Substitutions in a minibinder against a YgjP-like metallopeptidase

The target was a bacterial YgjP-like metallopeptidase domain-containing protein.

Target sequence: MAEQQQKSDFKKRVRYWAEKLEVKVVWLGVRPMRNKWASCSTNGHLNFNTELLELDRDLWDYVIVHELLHFFVPNHGKLWKSLMRAHLGDYEKMEERVLKKGRERGRPDFRHRQGHRLP

Starting binder sequence: MSPLDEVERLVLEEIAYYAFLDRHGAAPPFYDEDGEEIEFSSSAERRAYYRRQLRNLRRLLRLIRRLRRRARR

Structure prediction before any mutation:
Amino acid sequence: MAEQQQKSDFKKRVRYWAEKLEVKVVWLGVRPMRNKWASCSTNGHLNFNTELLELDRDLWDYVIVHELLHFFVPNHGKLWKSLMRAHLGDYEKMEERVLKKGRERGRPDFRHRQGHRLP
Amino acid sequence: MSPLDEVERLVLEEIAYYAFLDRHGAAPPFYDEDGEEIEFSSSAERRAYYRRQLRNLRRLLRLIRRLRRRARR
């Protein structure tokens, strides 16, 4: 089915970035989530919201790299921003598109997680 | 300066910052990904957090240096 192909493609993209960033992903899930696009535990468990599969594929990279960099950096400070720019270039436009998609899906329950706000 | 040059500079600054905090026992506020202040139950727990950040940053520094060498070829 198309959804299983999309999920497979997404997981391949996660593993591509994990290898490039030398991050060990202990467990990788794609599942429904409330109020966030992704989460990462200190144990290396990585989860992504199934709604990401409906996004343009260039936005996949933004969400994936955003989460993987938290294996190195706990916040969205200057270092995190510098890493995002180094790997994705003008990531702020991708960020705007992801946030807009979250708002378009309605209530705050689909809101992109902003726990990594500017310090 | 290339993007990776800027990253390495910032990594070194962050390492120096956490090393200073650990050496001097400083206790500034830290925030999780939700923006909530991280509460440490003890000085030992706080120092473990600093040392974990240093370990992660040193790992990142090695990666950045490898990527920079690759980019020079």

All structures and binding outcomes here were predicted by computation, and none was measured in an assay.

The starting binder served as the template for N56S, in helix 2, where the asparagine lay against the target's F72. The mutant came out behind in the prediction. Serine kept that contact and hydrogen bonded to the backbone of the target's F71, while binder E33 lost its salt bridge to target R113. The shorter side chain may have covered the aromatic ring less well.

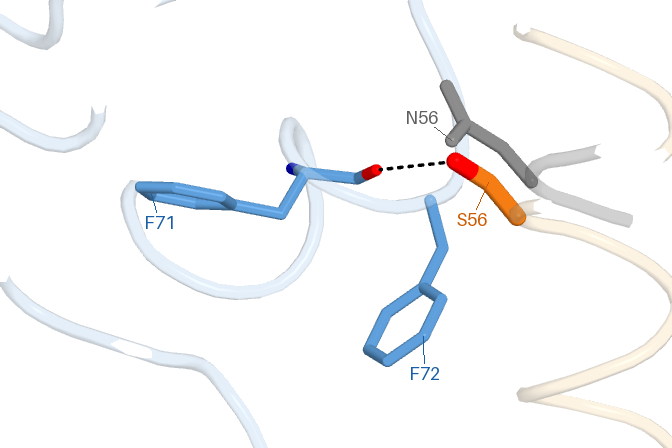
N56S beside target F71 and F72, with the old side chain gray, the new one orange and target residues blue. Each close-up shows one of several predicted models, with close polar atoms joined by dashes; some don't hold up in repeat predictions, and the text doesn't count them.

E6Q and G35P were tried together. E6, in helix 1, only grazed the target's S82, and G35, in the loop, had no lasting contact. The modelled interface deteriorated sharply. Neither new residue added a contact, but the binder shifted, turning D32 and E33 toward target K78 and breaking the bridge to R113. A rigid proline may have distorted the loop, though its effect could not be separated from that of E6Q.

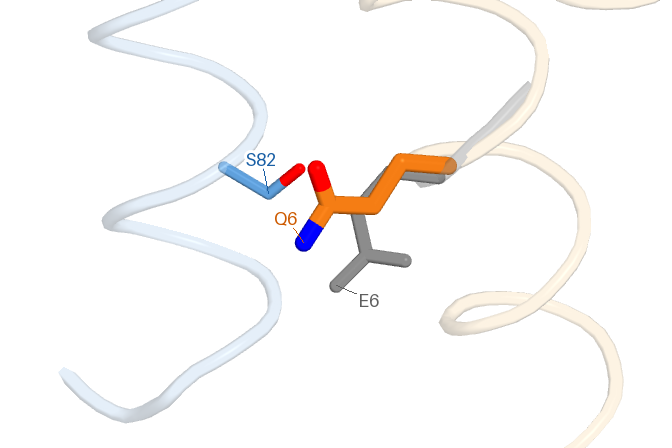
E6Q near target S82.

G35L replaced the same loop glycine on its own. The prediction hardly moved. Leucine brushed the target's H112, R113 and Q114, and the E33 salt bridge disappeared again. Apparently neither the glycine nor that bridge was essential.

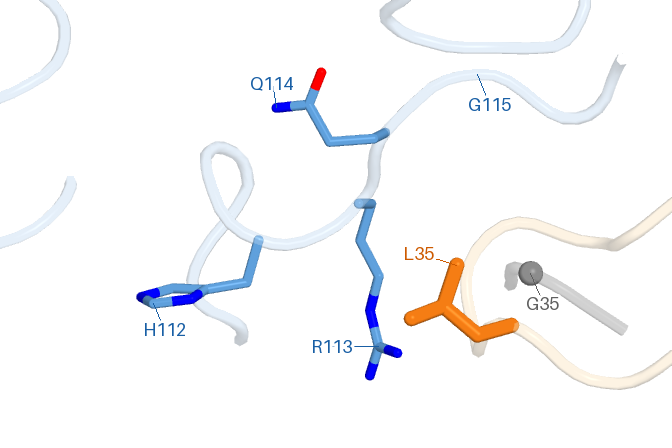
G35L beside target H112, R113, Q114 and G115.

The next mutant combined D34E, L60Q and L67K. Loop residue D34 lightly touched target R113 and G115. In helix 2, L60 sat against target F72 and L83, and L67 just reached H87. This combination came out far behind in the prediction. On the target, E34 bonded to K36 and R113, Q60 to H87 and the L21 backbone, and K67 to the A86 backbone. However, the binder moved, position 60 left L83, and binder P3 and V11 lost their packing. The new polar bonds probably could not make up for the lost hydrophobic contact.

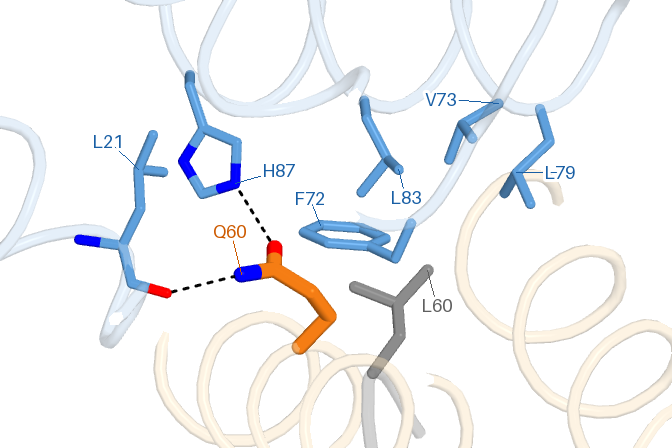
L60Q among target L21, F72, V73, L79, L83 and H87.

L10N and L60H changed one leucine in each helix. L10 rested on the target's K78 and L79, and L60 on F72 and L83. The pair was expected to hurt badly. Both new residues kept those neighbors, N10 hydrogen bonded to target S82, and binder E6 and E13 gained salt bridges. Polar groups pay a price for shedding water against a greasy surface, which may explain why more contacts gave a poorer design.

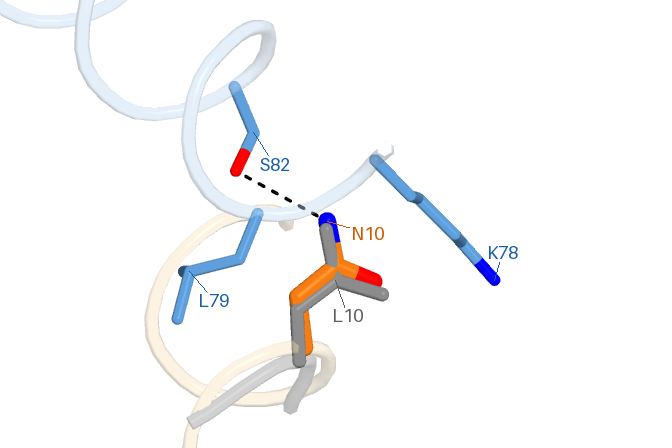
L10N beside target K78, L79 and S82.

E33Q, D34Q and L60Y came next. E33 paired with target R113 but lay near the like-charged E67, D34 skimmed R113 and G115, and L60 covered F72 and L83. The modelled interface deteriorated. Q33 moved onto the target's H70, and Q34 scarcely reached H112. Y60 kept leucine's partners and hydrogen bonded to H87, but binder L10 came off target L79. The larger ring may have disturbed the neighboring packing, though the loop changes could also have contributed.

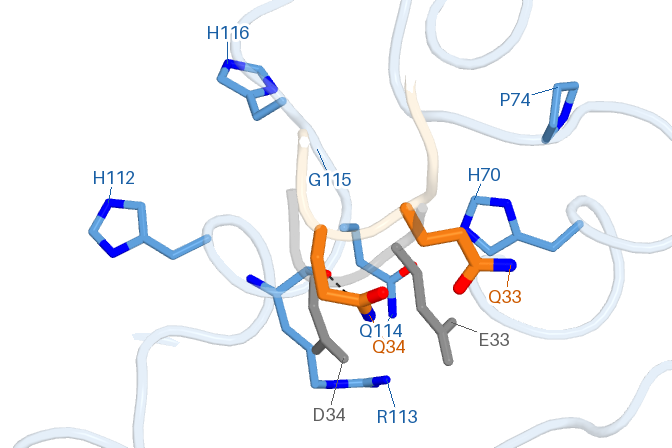
E33Q and D34Q near target H70, P74 and H112 to H116.

Another mutant carried V7T, D32T and L60W. V7, in helix 1, lay on the target's S82 and L83, sharing L83 with L60, while loop residue D32 had no stable partner. It finished far behind in the prediction. No reliable binding arrangement emerged, so its contacts could not be read. A hydroxyl at 7 and a bulky indole at 60 may both have suited the patch around L83 poorly.

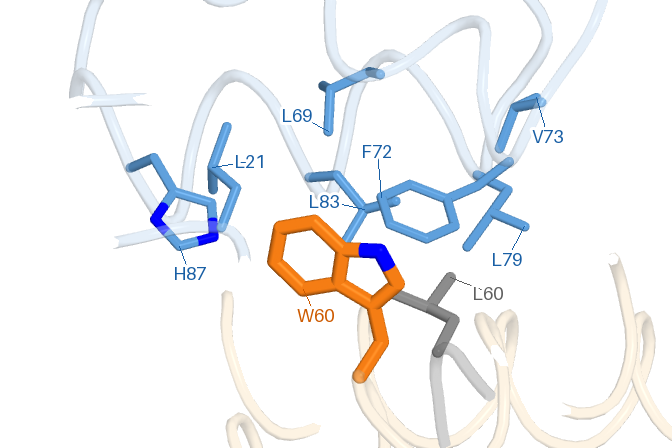
L60W with target L21, L69, F72, V73, L79, L83 and H87.

V11T was paired with R58F. V11, in helix 1, packed against the target's L79, and R58, in helix 2, made no consistent contact. The mutant came out ahead in the prediction and became the template. T11 only grazed L79, and F58 did not engage the target. Instead, binder L60 gained contact with target L79 and L63 with F72, while the E33 bridge was lost. Helix 2 may have settled more closely onto the hydrophobic patch, but which substitution allowed this was unclear.

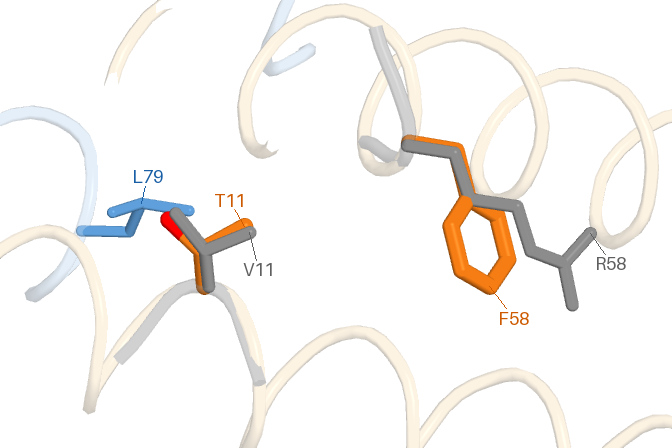
V11T and R58F, shown with target L79.

E33N and E36Q removed two loop charges from this template. E33 sat near the target's acidic E67, and E36 had no regular partner. The modelled interface was about as good as before, and the template stayed. N33 lay against target H70 and Q36 remained free. Relieving the likely repulsion did not appear to be enough.

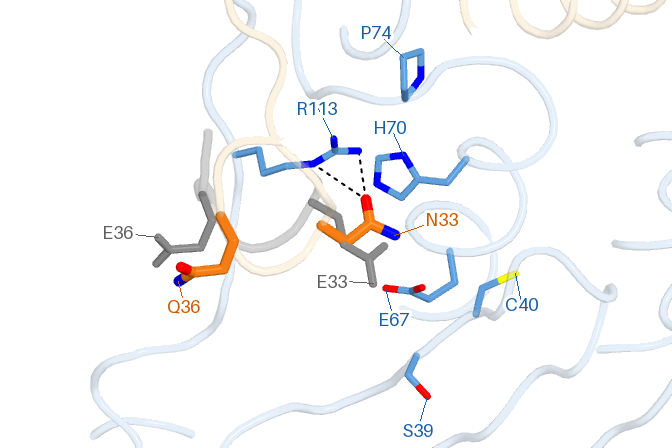
E33N and E36Q with target S39, C40, E67, H70, P74 and R113.

P29E replaced a loop proline that faintly touched the target's H116. It was expected to make little difference. The glutamate found no partner, suggesting that the original contact had mattered little.

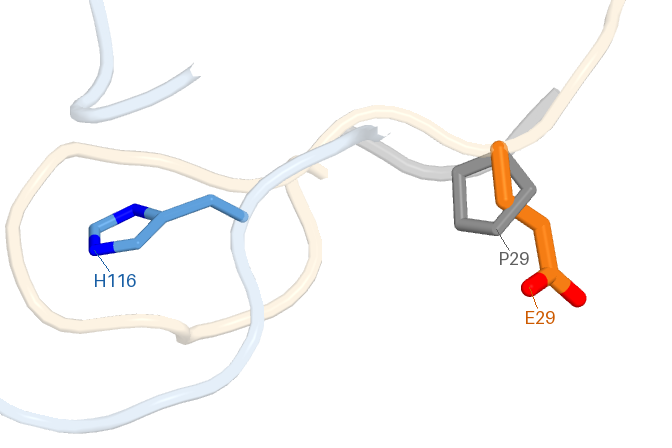
P29E near target H116.

Y17F removed the hydroxyl from a helix 1 tyrosine that leaned on the target's R117. The mutant came out roughly level in the prediction. Phenylalanine made only glancing contact with target H116, R117 and L118, so close packing here seemed dispensable.

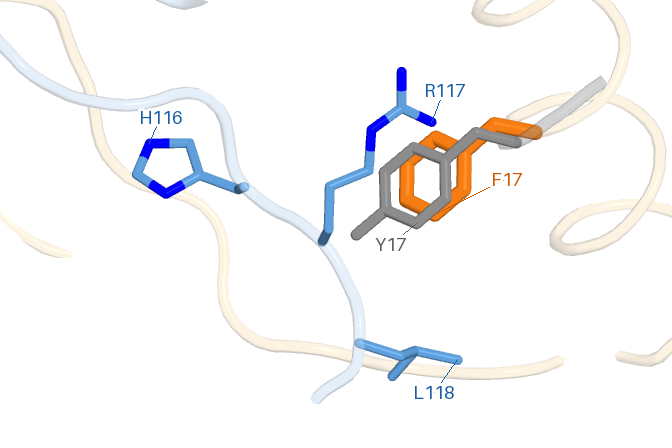
Y17F near target H116, R117 and L118.

L67Q, on its own, changed the helix 2 leucine that just reached the target's H87. The modelled interface improved, and this mutant became the template. Glutamine formed a hydrogen bond with H87. At the edge of the hydrophobic patch, leucine had probably buried little, whereas a neutral amide could pair with the histidine.

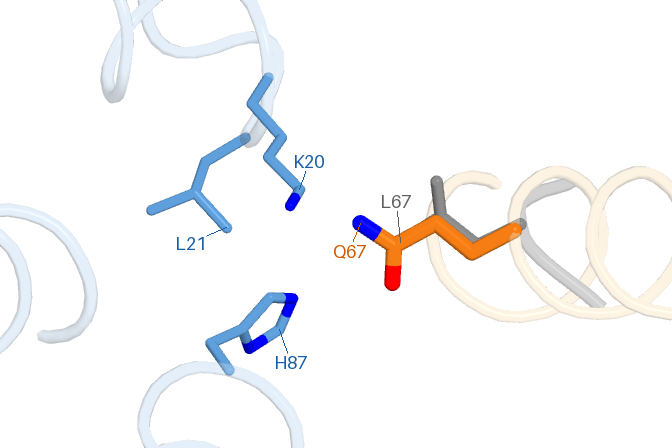
L67Q beside target K20, L21 and H87.

L10M and L60R were then combined. L10 lay on the target's K78 and L79, and L60 by now touched F72, L79 and L83. The prediction put this mutant far behind, with no trustworthy placement on the target. Methionine is a mild replacement for leucine, so a charge among three hydrophobic residues was the likelier cause, though neither change was tried alone.

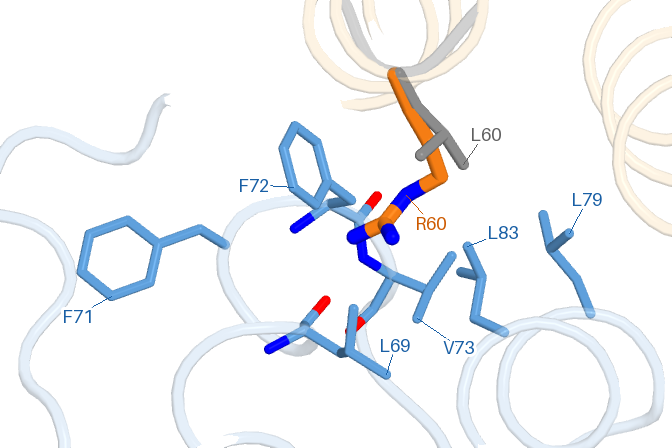
L60R laid onto the template's pose, with target L69, F71, F72, V73, L79 and L83.

D5E, F30L and E33K followed. D5 in helix 1 and F30 in the loop had no persistent contacts. In this template E33 lay against the target's H112, and its backbone hydrogen bonded to H116. Together the substitutions were expected to help, and they were carried forward. E5 and L30 stayed free, while K33 rested on target H70 and used its backbone to bond with P74 and H76. Binder E14, Y17 and Y31 also packed against target L79, R117 and H116, respectively. A better anchored loop, with a positive charge near the target's E67, was a plausible reason, although E33K was not isolated.

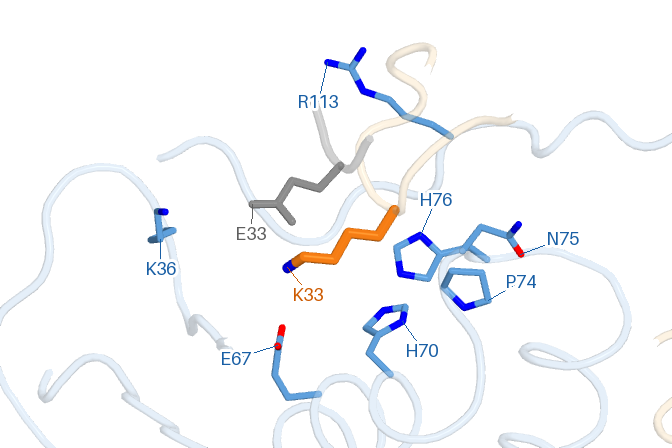
E33K with target K36, E67, H70, P74, N75, H76 and R113.

Y17F, N56R and Q67R were made on that template. Y17 touched the target's R117, N56 lay on F72, and Q67 bonded to H87. The modelled interface deteriorated. F17 lost contact, R56 kept F72 and bonded to the F71 backbone, and R67 kept H87 while adding a bond to the K20 backbone. Binder D34 and E36 let go of target R113, and Q53 left P74. Since Y17F had been neutral earlier, the arginines were the likelier cause, perhaps by displacing the binder enough to loosen its loop.

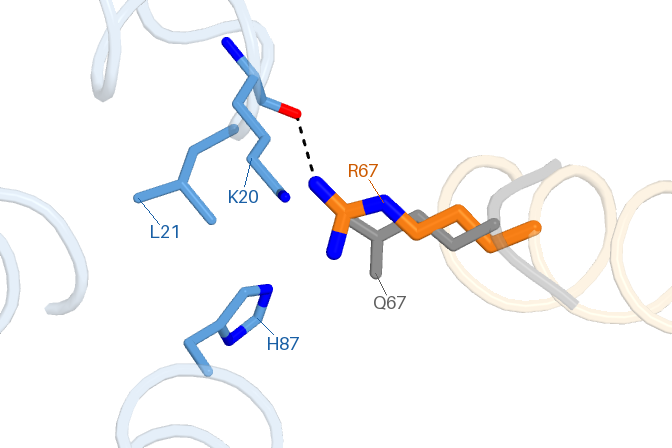
Q67R beside target K20, L21 and H87.

T11Q, K33R and Q67N were tried together. T11 skimmed the target's L79, K33 held H70, P74 and H76, and Q67 bonded to H87. This mutant fell behind in the prediction. Q11 packed on L79, and R33 kept lysine's contacts while adding a salt bridge to target E67. However, N67 no longer reached H87, binder L60 lost L79, and L63 lost F72. The shorter amide at 67 and a longer residue competing for L79 may have outweighed the new bridge.

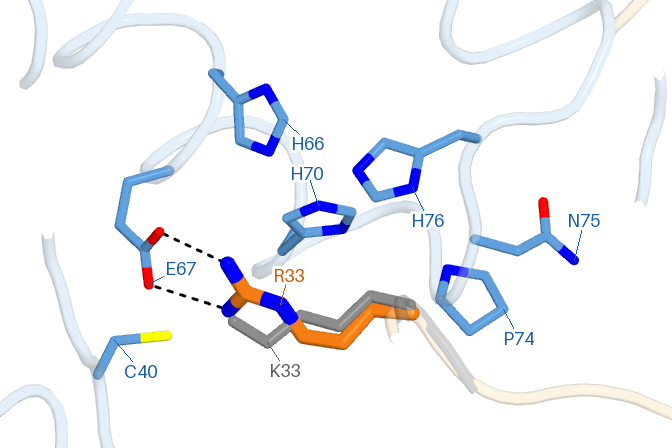
K33R with target C40, H66, E67, H70, P74, N75 and H76.

The best design overall carried D5E, V11T, F30L, E33K, R58F and L67Q. It came out far ahead of the start in the prediction, with a confidently modelled interface.

Final binder sequence: MSPLEEVERLTLEEIAYYAFLDRHGAAPPLYDKDGEEIEFSSSAERRAYYRRQLRNLFRLLRLIRRQRRRARR

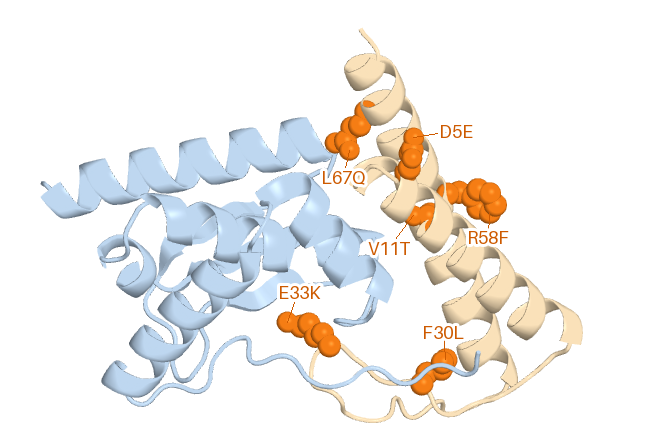
The final complex, with the target pale blue, the binder pale orange and the changed side chains as orange spheres.

The predictions favor a binder that covers the target's F72, L79 and L83 with medium-sized aliphatic side chains: valine at 7 and leucines at 10, 60 and 63. Every mutant that put a polar, charged or aromatic residue at 60 fell behind, though each also carried other substitutions. Around this core, the predictions favor a small residue at 11, asparagine at 56 against target F72, and glutamine at 67, long enough to reach H87. Binder R66, never varied, paired with target E22.

In the loop, the favored design placed lysine at 33 against target H70, with backbone bonds to P74 and H76, while binder D34 and E36 held target R113. Positions 17 and 29 appeared tolerant, and 35 accepted leucine, though proline there was suspect. Above all, the predictions argue against trading hydrophobic packing for extra hydrogen bonds or salt bridges, which appeared in several of the poorest mutants.